# Nanobody replacements at a loop of a 4Fe-4S ferredoxin-type domain-containing protein

A glycine marked the site on this target, a 4Fe-4S ferredoxin-type domain-containing protein. It sat in a loop just past a helix, where the absence of a side chain left its backbone open to hydrogen bonding. All structures and binding effects described here were computed, and none was measured by experiment.

Target sequence: MENIVSEKIDRRKFLAGAGAGSLVLVSLGGCGSSQVRQPGTPHYGMVFDQNKCVGCRDCRIACNETNKLPKGVTRLLLELQDDKIEGKRGYAADRRYVRVSCQQCSDAPCVTVCPTGAAHRDPKTGIVTMYADKCVGCKYCIVACPYNARFINEETKVADNCDFCLHTRLEKGQQPACVEACKYDALVFGDLNDPNSYINKLLAVKDSVRIRPELGTEPSLRYIPIVKQGV

Starting nanobody: EVQLVESGGGLVQAGGSLRLSCAASGRTFRTYYMGWFRQAPGKERTFVARINWGSSDIYYADSVKGRFTISRDNAKNTVYLQMNSLKPEDTAIYYCAAGAVLLSEDNWQYWGQGTQVTVSS

Co-folded model of the target and the binder:
Amino acid sequence: MENIVSEKIDRRKFLAGAGAGSLVLVSLGGCGSSQVRQPGTPHYGMVFDQNKCVGCRDCRIACNETNKLPKGVTRLLLELQDDKIEGKRGYAADRRYVRVSCQQCSDAPCVTVCPTGAAHRDPKTGIVTMYADKCVGCKYCIVACPYNARFINEETKVADNCDFCLHTRLEKGQQPACVEACKYDALVFGDLNDPNSYINKLLAVKDSVRIRPELGTEPSLRYIPIVKQGV
Amino acid sequence: EVQLVESGGGLVQAGGSLRLSCAASGRTFRTYYMGWFRQAPGKERTFVARINWGSSDIYYADSVKGRFTISRDNAKNTVYLQMNSLKPEDTAIYYCAAGAVLLSEDNWQYWGQGTQVTVSS
């Protein structure tokens, strides 16, 4: 899906272009699509390297503590892949974890379906997050997320997602809590719009995949899968 | 723990040059911007220069542009500030800083203790 509506508002100045610009000007005064990153803003992403993860869950613990999540919910999960394909050490390697979370989609269904604009793309950072004071708890974003990454925080009554710790850490110049907590360097955070960033250098030399890229959501998280023996 | 340690400060005559170094330790900085700030006596700390890990996003305060050059050696975890054509108004304590995200010039996670630069007329 595209933010073509906001980008095509100028082309929809059919009223202005055809001599009836007052209606097009009213359209120009409308909200731009919150799906479109503003020019010059970063495109933050994250890489999870399955080869380095040992399943200690320090990342989940740090995330829950930093973001003050109540019991029973989490922004990220380490899912064990009970998978009998061969890994680096042969059949049935136990180090097959996948960090599952909000994918910070460039075409985010949760933003599209939100009736109040609470779920939005932050205009300065391009990060999908929530305006808590606009959330009415309708759960449309939860239903719409194909990654099951949205949930209601029962203490705040606000639908929640992984926002890369935008307000709890990034605004303080700090990396996301999960990245900071990982002592095995399995997580890398950075600006995908900076070709010389470490995250882009990593992605240039390591094969990676996105979760369910066929859905058209354009995930910003990438995964370096376990290297199979003999590959 | 993380440490940023500045060195290379001192007394220099106007028009002279000085090179500051900032040695970073205690973690990897491959996803961090590094920067220099300065604080003149009785004034607020102000931005001087910043550089990303790949040395492709470099920015200077207007007051030092053309005279100062920031660089970094990632193998040594060290950031440099080459200061040329020094003026008395460059007299300050110079601080090294590190931050993972550039949302503002004031949102830096780690700070050094500073090194004194004095430019005599």

Residues are numbered sequentially along each chain, with no antibody scheme applied. In the starting model that glycine, G173, made backbone-to-backbone hydrogen bonds with A100 and N107 of the binder's CDR3. CDR1 reached target Q175, E180 and Y198, while CDR2 met target D194, N196, Y198 and K201. Each mutant was built on and compared with the template, meaning the best design up to that point.

## T31S and G99A

T31S in CDR1 and G99A in CDR3 were together favored by the calculation. T31 had hydrogen-bonded to target Q175 and rested against Y198, whereas serine bonded to the backbone of target F189. The methyl group added at position 99 turned a glancing contact with target G173 into packing. Either replacement could have been responsible, and both entered the template.

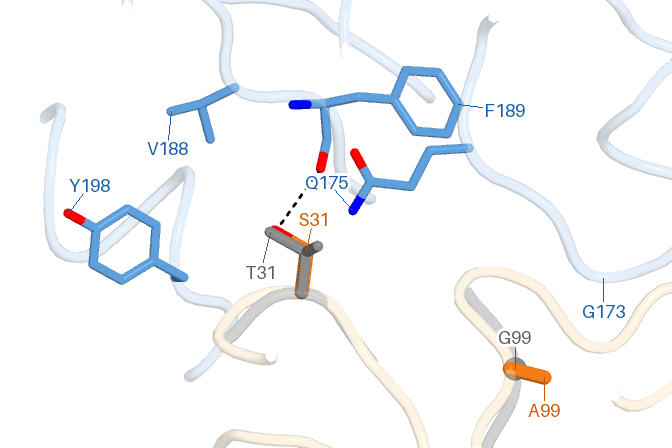
T31S and G99A near target G173, Q175, F189 and Y198, with old side chains in gray, new ones in orange and target residues in blue. Each close-up shows one of several predicted models, with close polar atoms joined by dashes; the text counts only contacts that most of the models share.

## Q109A

The CDR3 mutant Q109A was predicted to bind better. Glutamine had leaned on target Q174, and alanine lay against both G173 and Q174. The pose shifted: binder N107 regained backbone pairing with target G173, and binder V101 reached target Y44. Losses included the salt bridge from binder R27 to target E180 and the hydrogen bond from binder S56 to target D194. A short side chain may have let CDR3 settle closer to the glycine loop. A109 was carried forward.

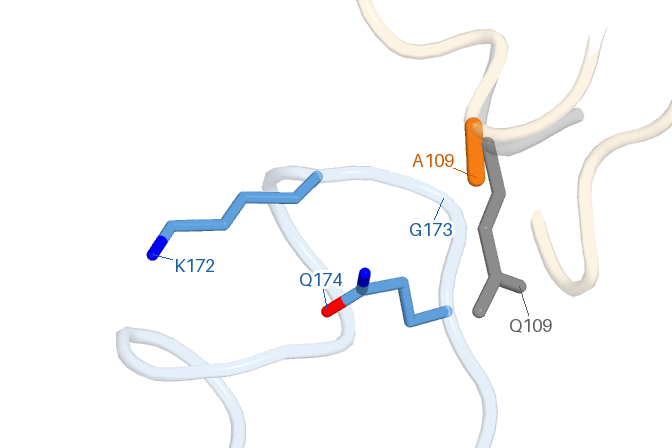
Q109A beside target K172, G173 and Q174, with the old binder laid onto the new pose.

## A100H

A100H, also in CDR3, was predicted to be severely damaging. Alanine had paired its backbone with target G173 while fitting against Q174 and Q175. The mutant could not be placed reliably, so its contacts were unknown, but an imidazole ring was plausibly too bulky for so close an approach. The template kept A100.

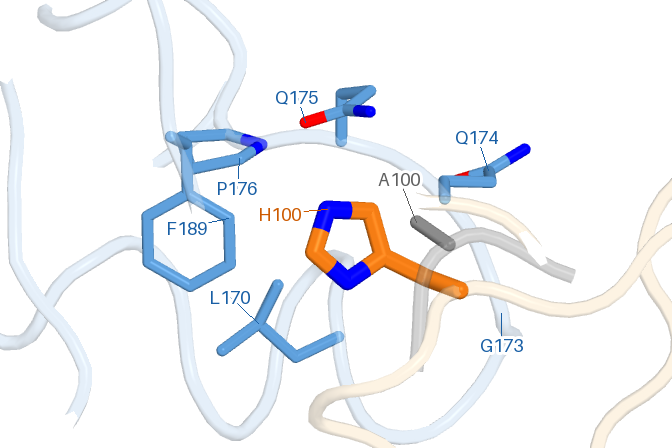
A100H near target L170, G173, Q174 and Q175, with the mutant laid onto the earlier design's pose.

## Y59W

The prediction was essentially unchanged by Y59W in CDR2. Tyrosine had touched target K13 and F14 and hydrogen-bonded to the F14 backbone, while tryptophan found no consistent partner. Those tyrosine contacts therefore seemed to contribute little. The replacement was not adopted.

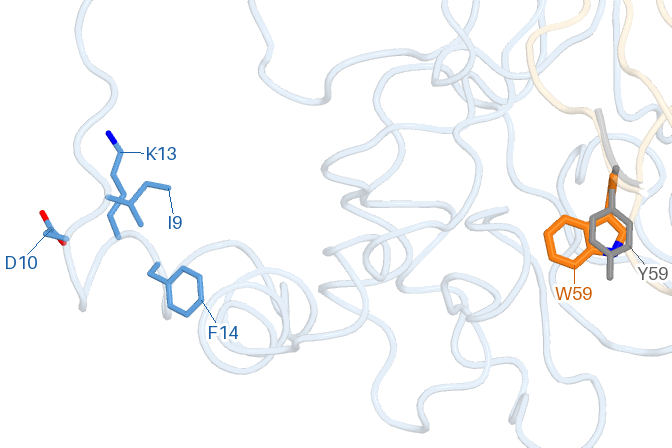
Y59W with target I9, D10, K13 and F14.

## T28R and Y32V

The CDR1 pair T28R and Y32V came out behind in the prediction. T28 had only grazed target Q175, and arginine lay against target E180 and bonded to its backbone. Valine lost the packing that Y32 had made on target Q175. The pose moved, adding a salt bridge from binder R30 to target D185. Losing the aromatic ring may have outweighed the new polar contacts, but the replacements were not tested separately. Neither was kept.

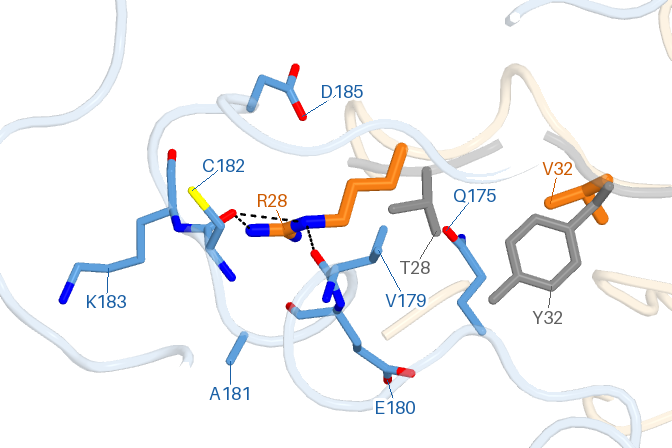
T28R and Y32V with target Q175, E180 and D185.

## E105G

E105G in CDR3 was predicted to be tolerated, without a clear gain. Glutamate had rested on target F14, and glycine made no lasting contact. In the altered pose, binder N107 also stopped packing against target K172. As at position 59, contact with F14 appeared dispensable. The template stayed as it was.

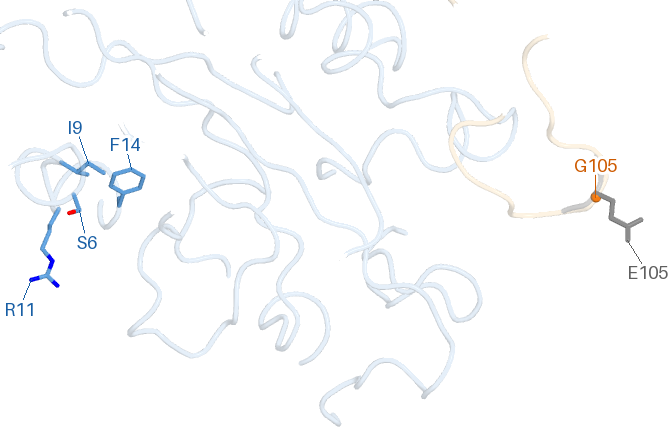
E105G with target S6, I9, R11 and F14.

## A109R

The calculation disfavored A109R in CDR3. Arginine covered target G173 and Q174 just as alanine had, and a change of pose restored the hydrogen bond from binder S56 to target D194. These contacts did not explain the setback, although arginine, like the original glutamine, may have been too long for the position. Alanine remained.

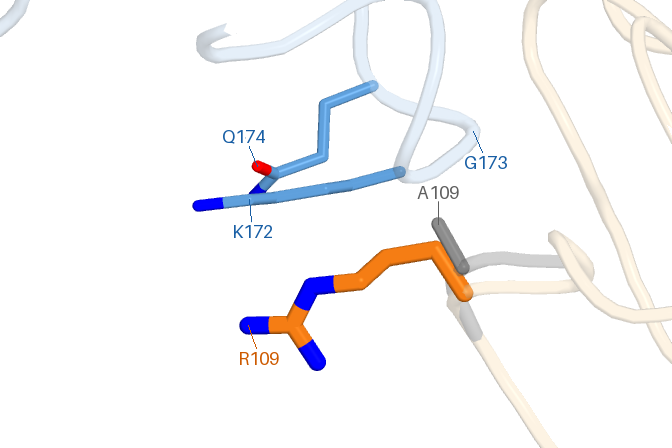
A109R beside target K172, G173 and Q174.

## Y59F

With Y59F in CDR2, the mutant came out about level with the template. Phenylalanine lacked the tyrosine hydroxyl and kept neither the hydrogen bond to the target F14 backbone nor the packing on K13 and F14. This again suggested that the target's N-terminal stretch mattered little. Y59 was retained.

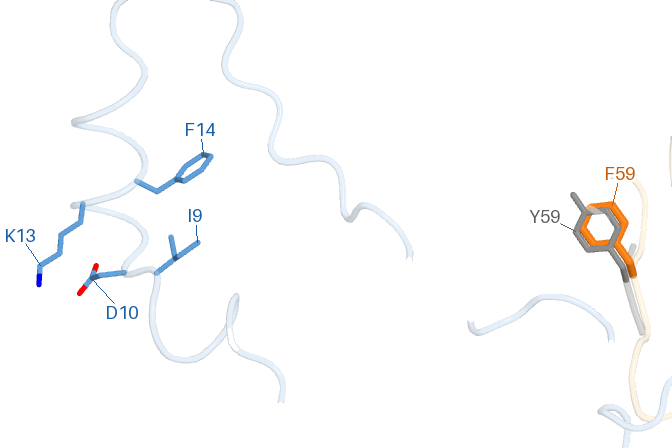
Y59F with target I9, D10, K13 and F14.

## A109T

A109T in CDR3 was predicted to bind far worse. Where alanine had simply packed, threonine hydrogen-bonded to the backbone of target K172 and G173 while still touching Q174. The shifted pose also gained hydrogen bonds from binder S31 to the target F189 backbone and from binder S56 to target D194. Nothing in these contacts accounted for so large a drop. Size alone could not either, since arginine had been less damaging, so threonine's branching next to the backbone may have been a poor fit. The template again kept alanine.

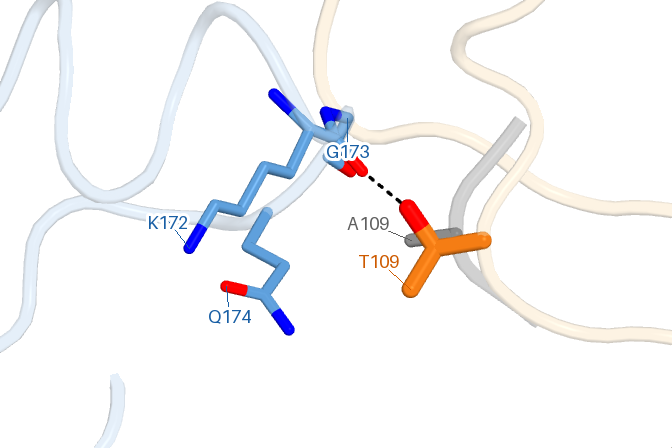
A109T beside target K172, G173 and Q174.

## R50L and V101W

Combining R50L in CDR2 with V101W in CDR3 was strongly disfavored by the calculation. R50 had lain against target F14 and bonded to its backbone, and V101 had nestled against target Y44 and L170. No dependable pose emerged for the mutant. Because other F14 contacts had been lost harmlessly, crowding by the large indole seemed the likelier cause, though an effect of R50L could not be excluded. Both were discarded.

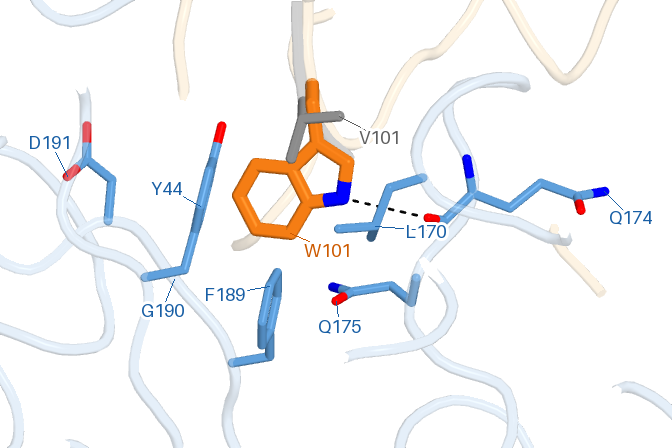
V101W among target Y44, L170, Q175 and F189.

## R30Y

R30Y in CDR1 was about neutral in the prediction. Arginine had both packed against and hydrogen-bonded to target Y198. In a shifted pose, tyrosine kept the packing, lost the bond and reached target V188. The extra nonpolar contact may have offset the lost polar one. The template retained R30.

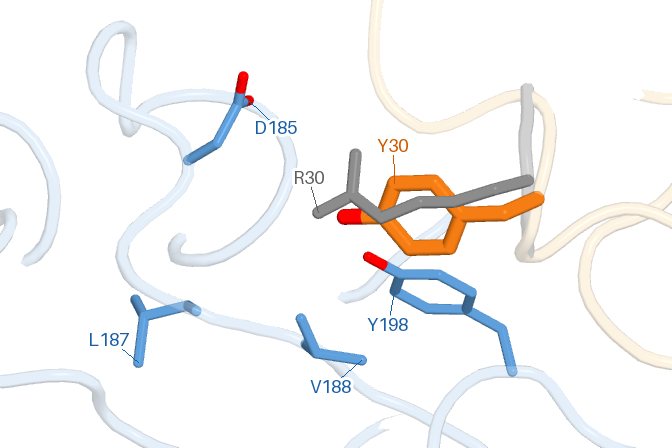
R30Y with target D185, L187, V188 and Y198.

## A99S and N107H

The CDR3 replacements A99S and N107H were predicted to be tolerated but offered no advantage. A99 only brushed target G173 in this template, as did serine. N107 had packed against target K172 and G173 and paired with the G173 backbone, whereas histidine merely skimmed target E171 to G173. As the pose changed, binder S31 and G54 gained hydrogen bonds to target Q175 and N196 respectively, and binder D57 approached the similarly charged target D194. The new bonds may have compensated for the looser fit at 107. Neither replacement was carried forward.

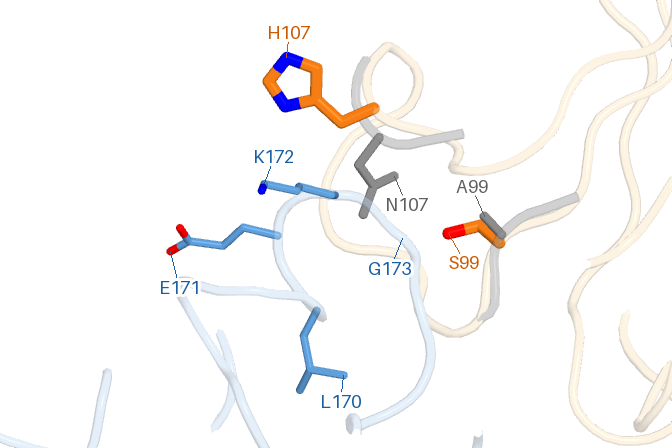
N107H and A99S with target L170, E171, K172 and G173.

## L102F

The CDR3 mutant L102F fell behind the template in the prediction. Leucine had made marginal contact with target A18, and phenylalanine held no stable contact. In the new pose, binder L103 lost its packing on target T125 and L170, as did binder N107 on target G173. The ring probably did its harm indirectly, by unseating nearby residues. L102 was kept.

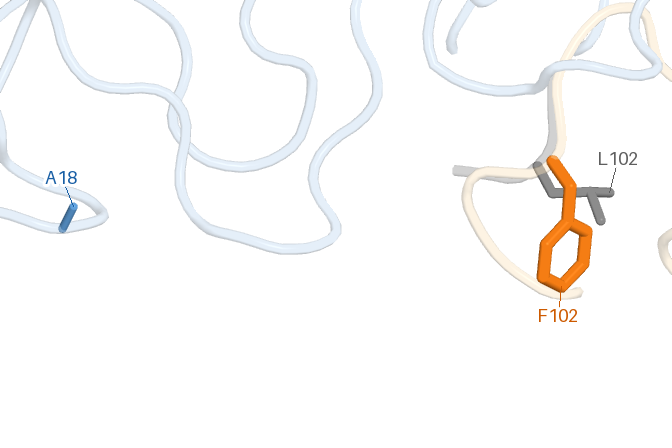
L102F with target A18.

## W53L

W53L in CDR2 was predicted to be advantageous. Tryptophan had lain against target Y198 and K201, while leucine sat on the adjoining loop at N196 and S197. The pose shifted, and binder Y32 and S56 lost their packing on target Q175 and N196 respectively. Binder N52 also lost its hydrogen bond to target D194. The smaller side chain may have suited this loop, but the contacts alone did not explain the gain. L53 joined the template.

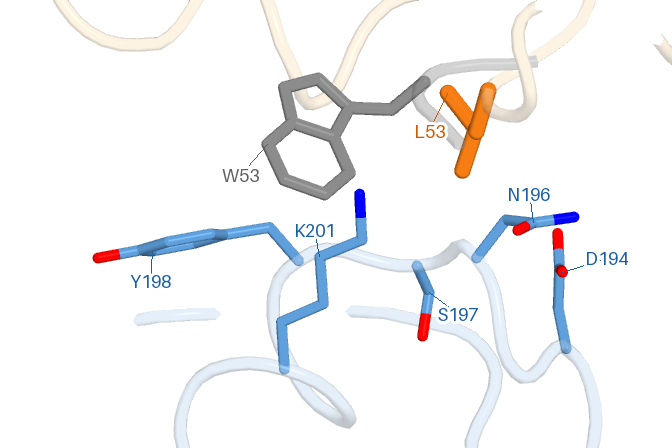
W53L with target D194, N196, S197, Y198 and K201.

## T31S, W53L, G99A and Q109A together

The best design overall carried these four replacements. It was predicted to bind far better than the starting nanobody, and its interface was modelled with confidence.

Final nanobody: EVQLVESGGGLVQAGGSLRLSCAASGRTFRSYYMGWFRQAPGKERTFVARINLGSSDIYYADSVKGRFTISRDNAKNTVYLQMNSLKPEDTAIYYCAAAAVLLSEDNWAYWGQGTQVTVSS

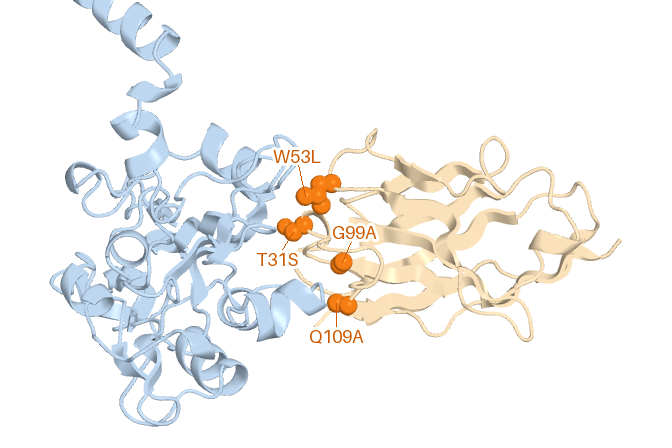
The whole final complex, with the target in pale blue, the binder in pale orange and the side chains that differ from the start as orange spheres.

The predictions favored a binder whose CDR3 lay close along the target's glycine loop. Binder A100 and N107 paired with the target G173 backbone, and binder A109 packed against the same glycine. The aliphatic binder residues V101 and L103 supplied further packing, the former on target Y44 and the latter on target T125, L170 and E171. On the flank, binder R27 formed a salt bridge with target D185, binder R30 held target Y198, and binder L53 covered target N196 and S197.

The calculation preferred alanine at binder positions 100 and 109, leucine over an aromatic ring at 53 and 102, and S31 with A99 as a pair. It was indifferent to the replacements tried at 30, 59 and 105, and to A99S with N107H. It argued against histidine at 100, long or branched side chains at 109, and the pairs T28R with Y32V and R50L with V101W. Around target G173, the predictions favored compact side chains and backbone pairing over added side-chain hydrogen bonds.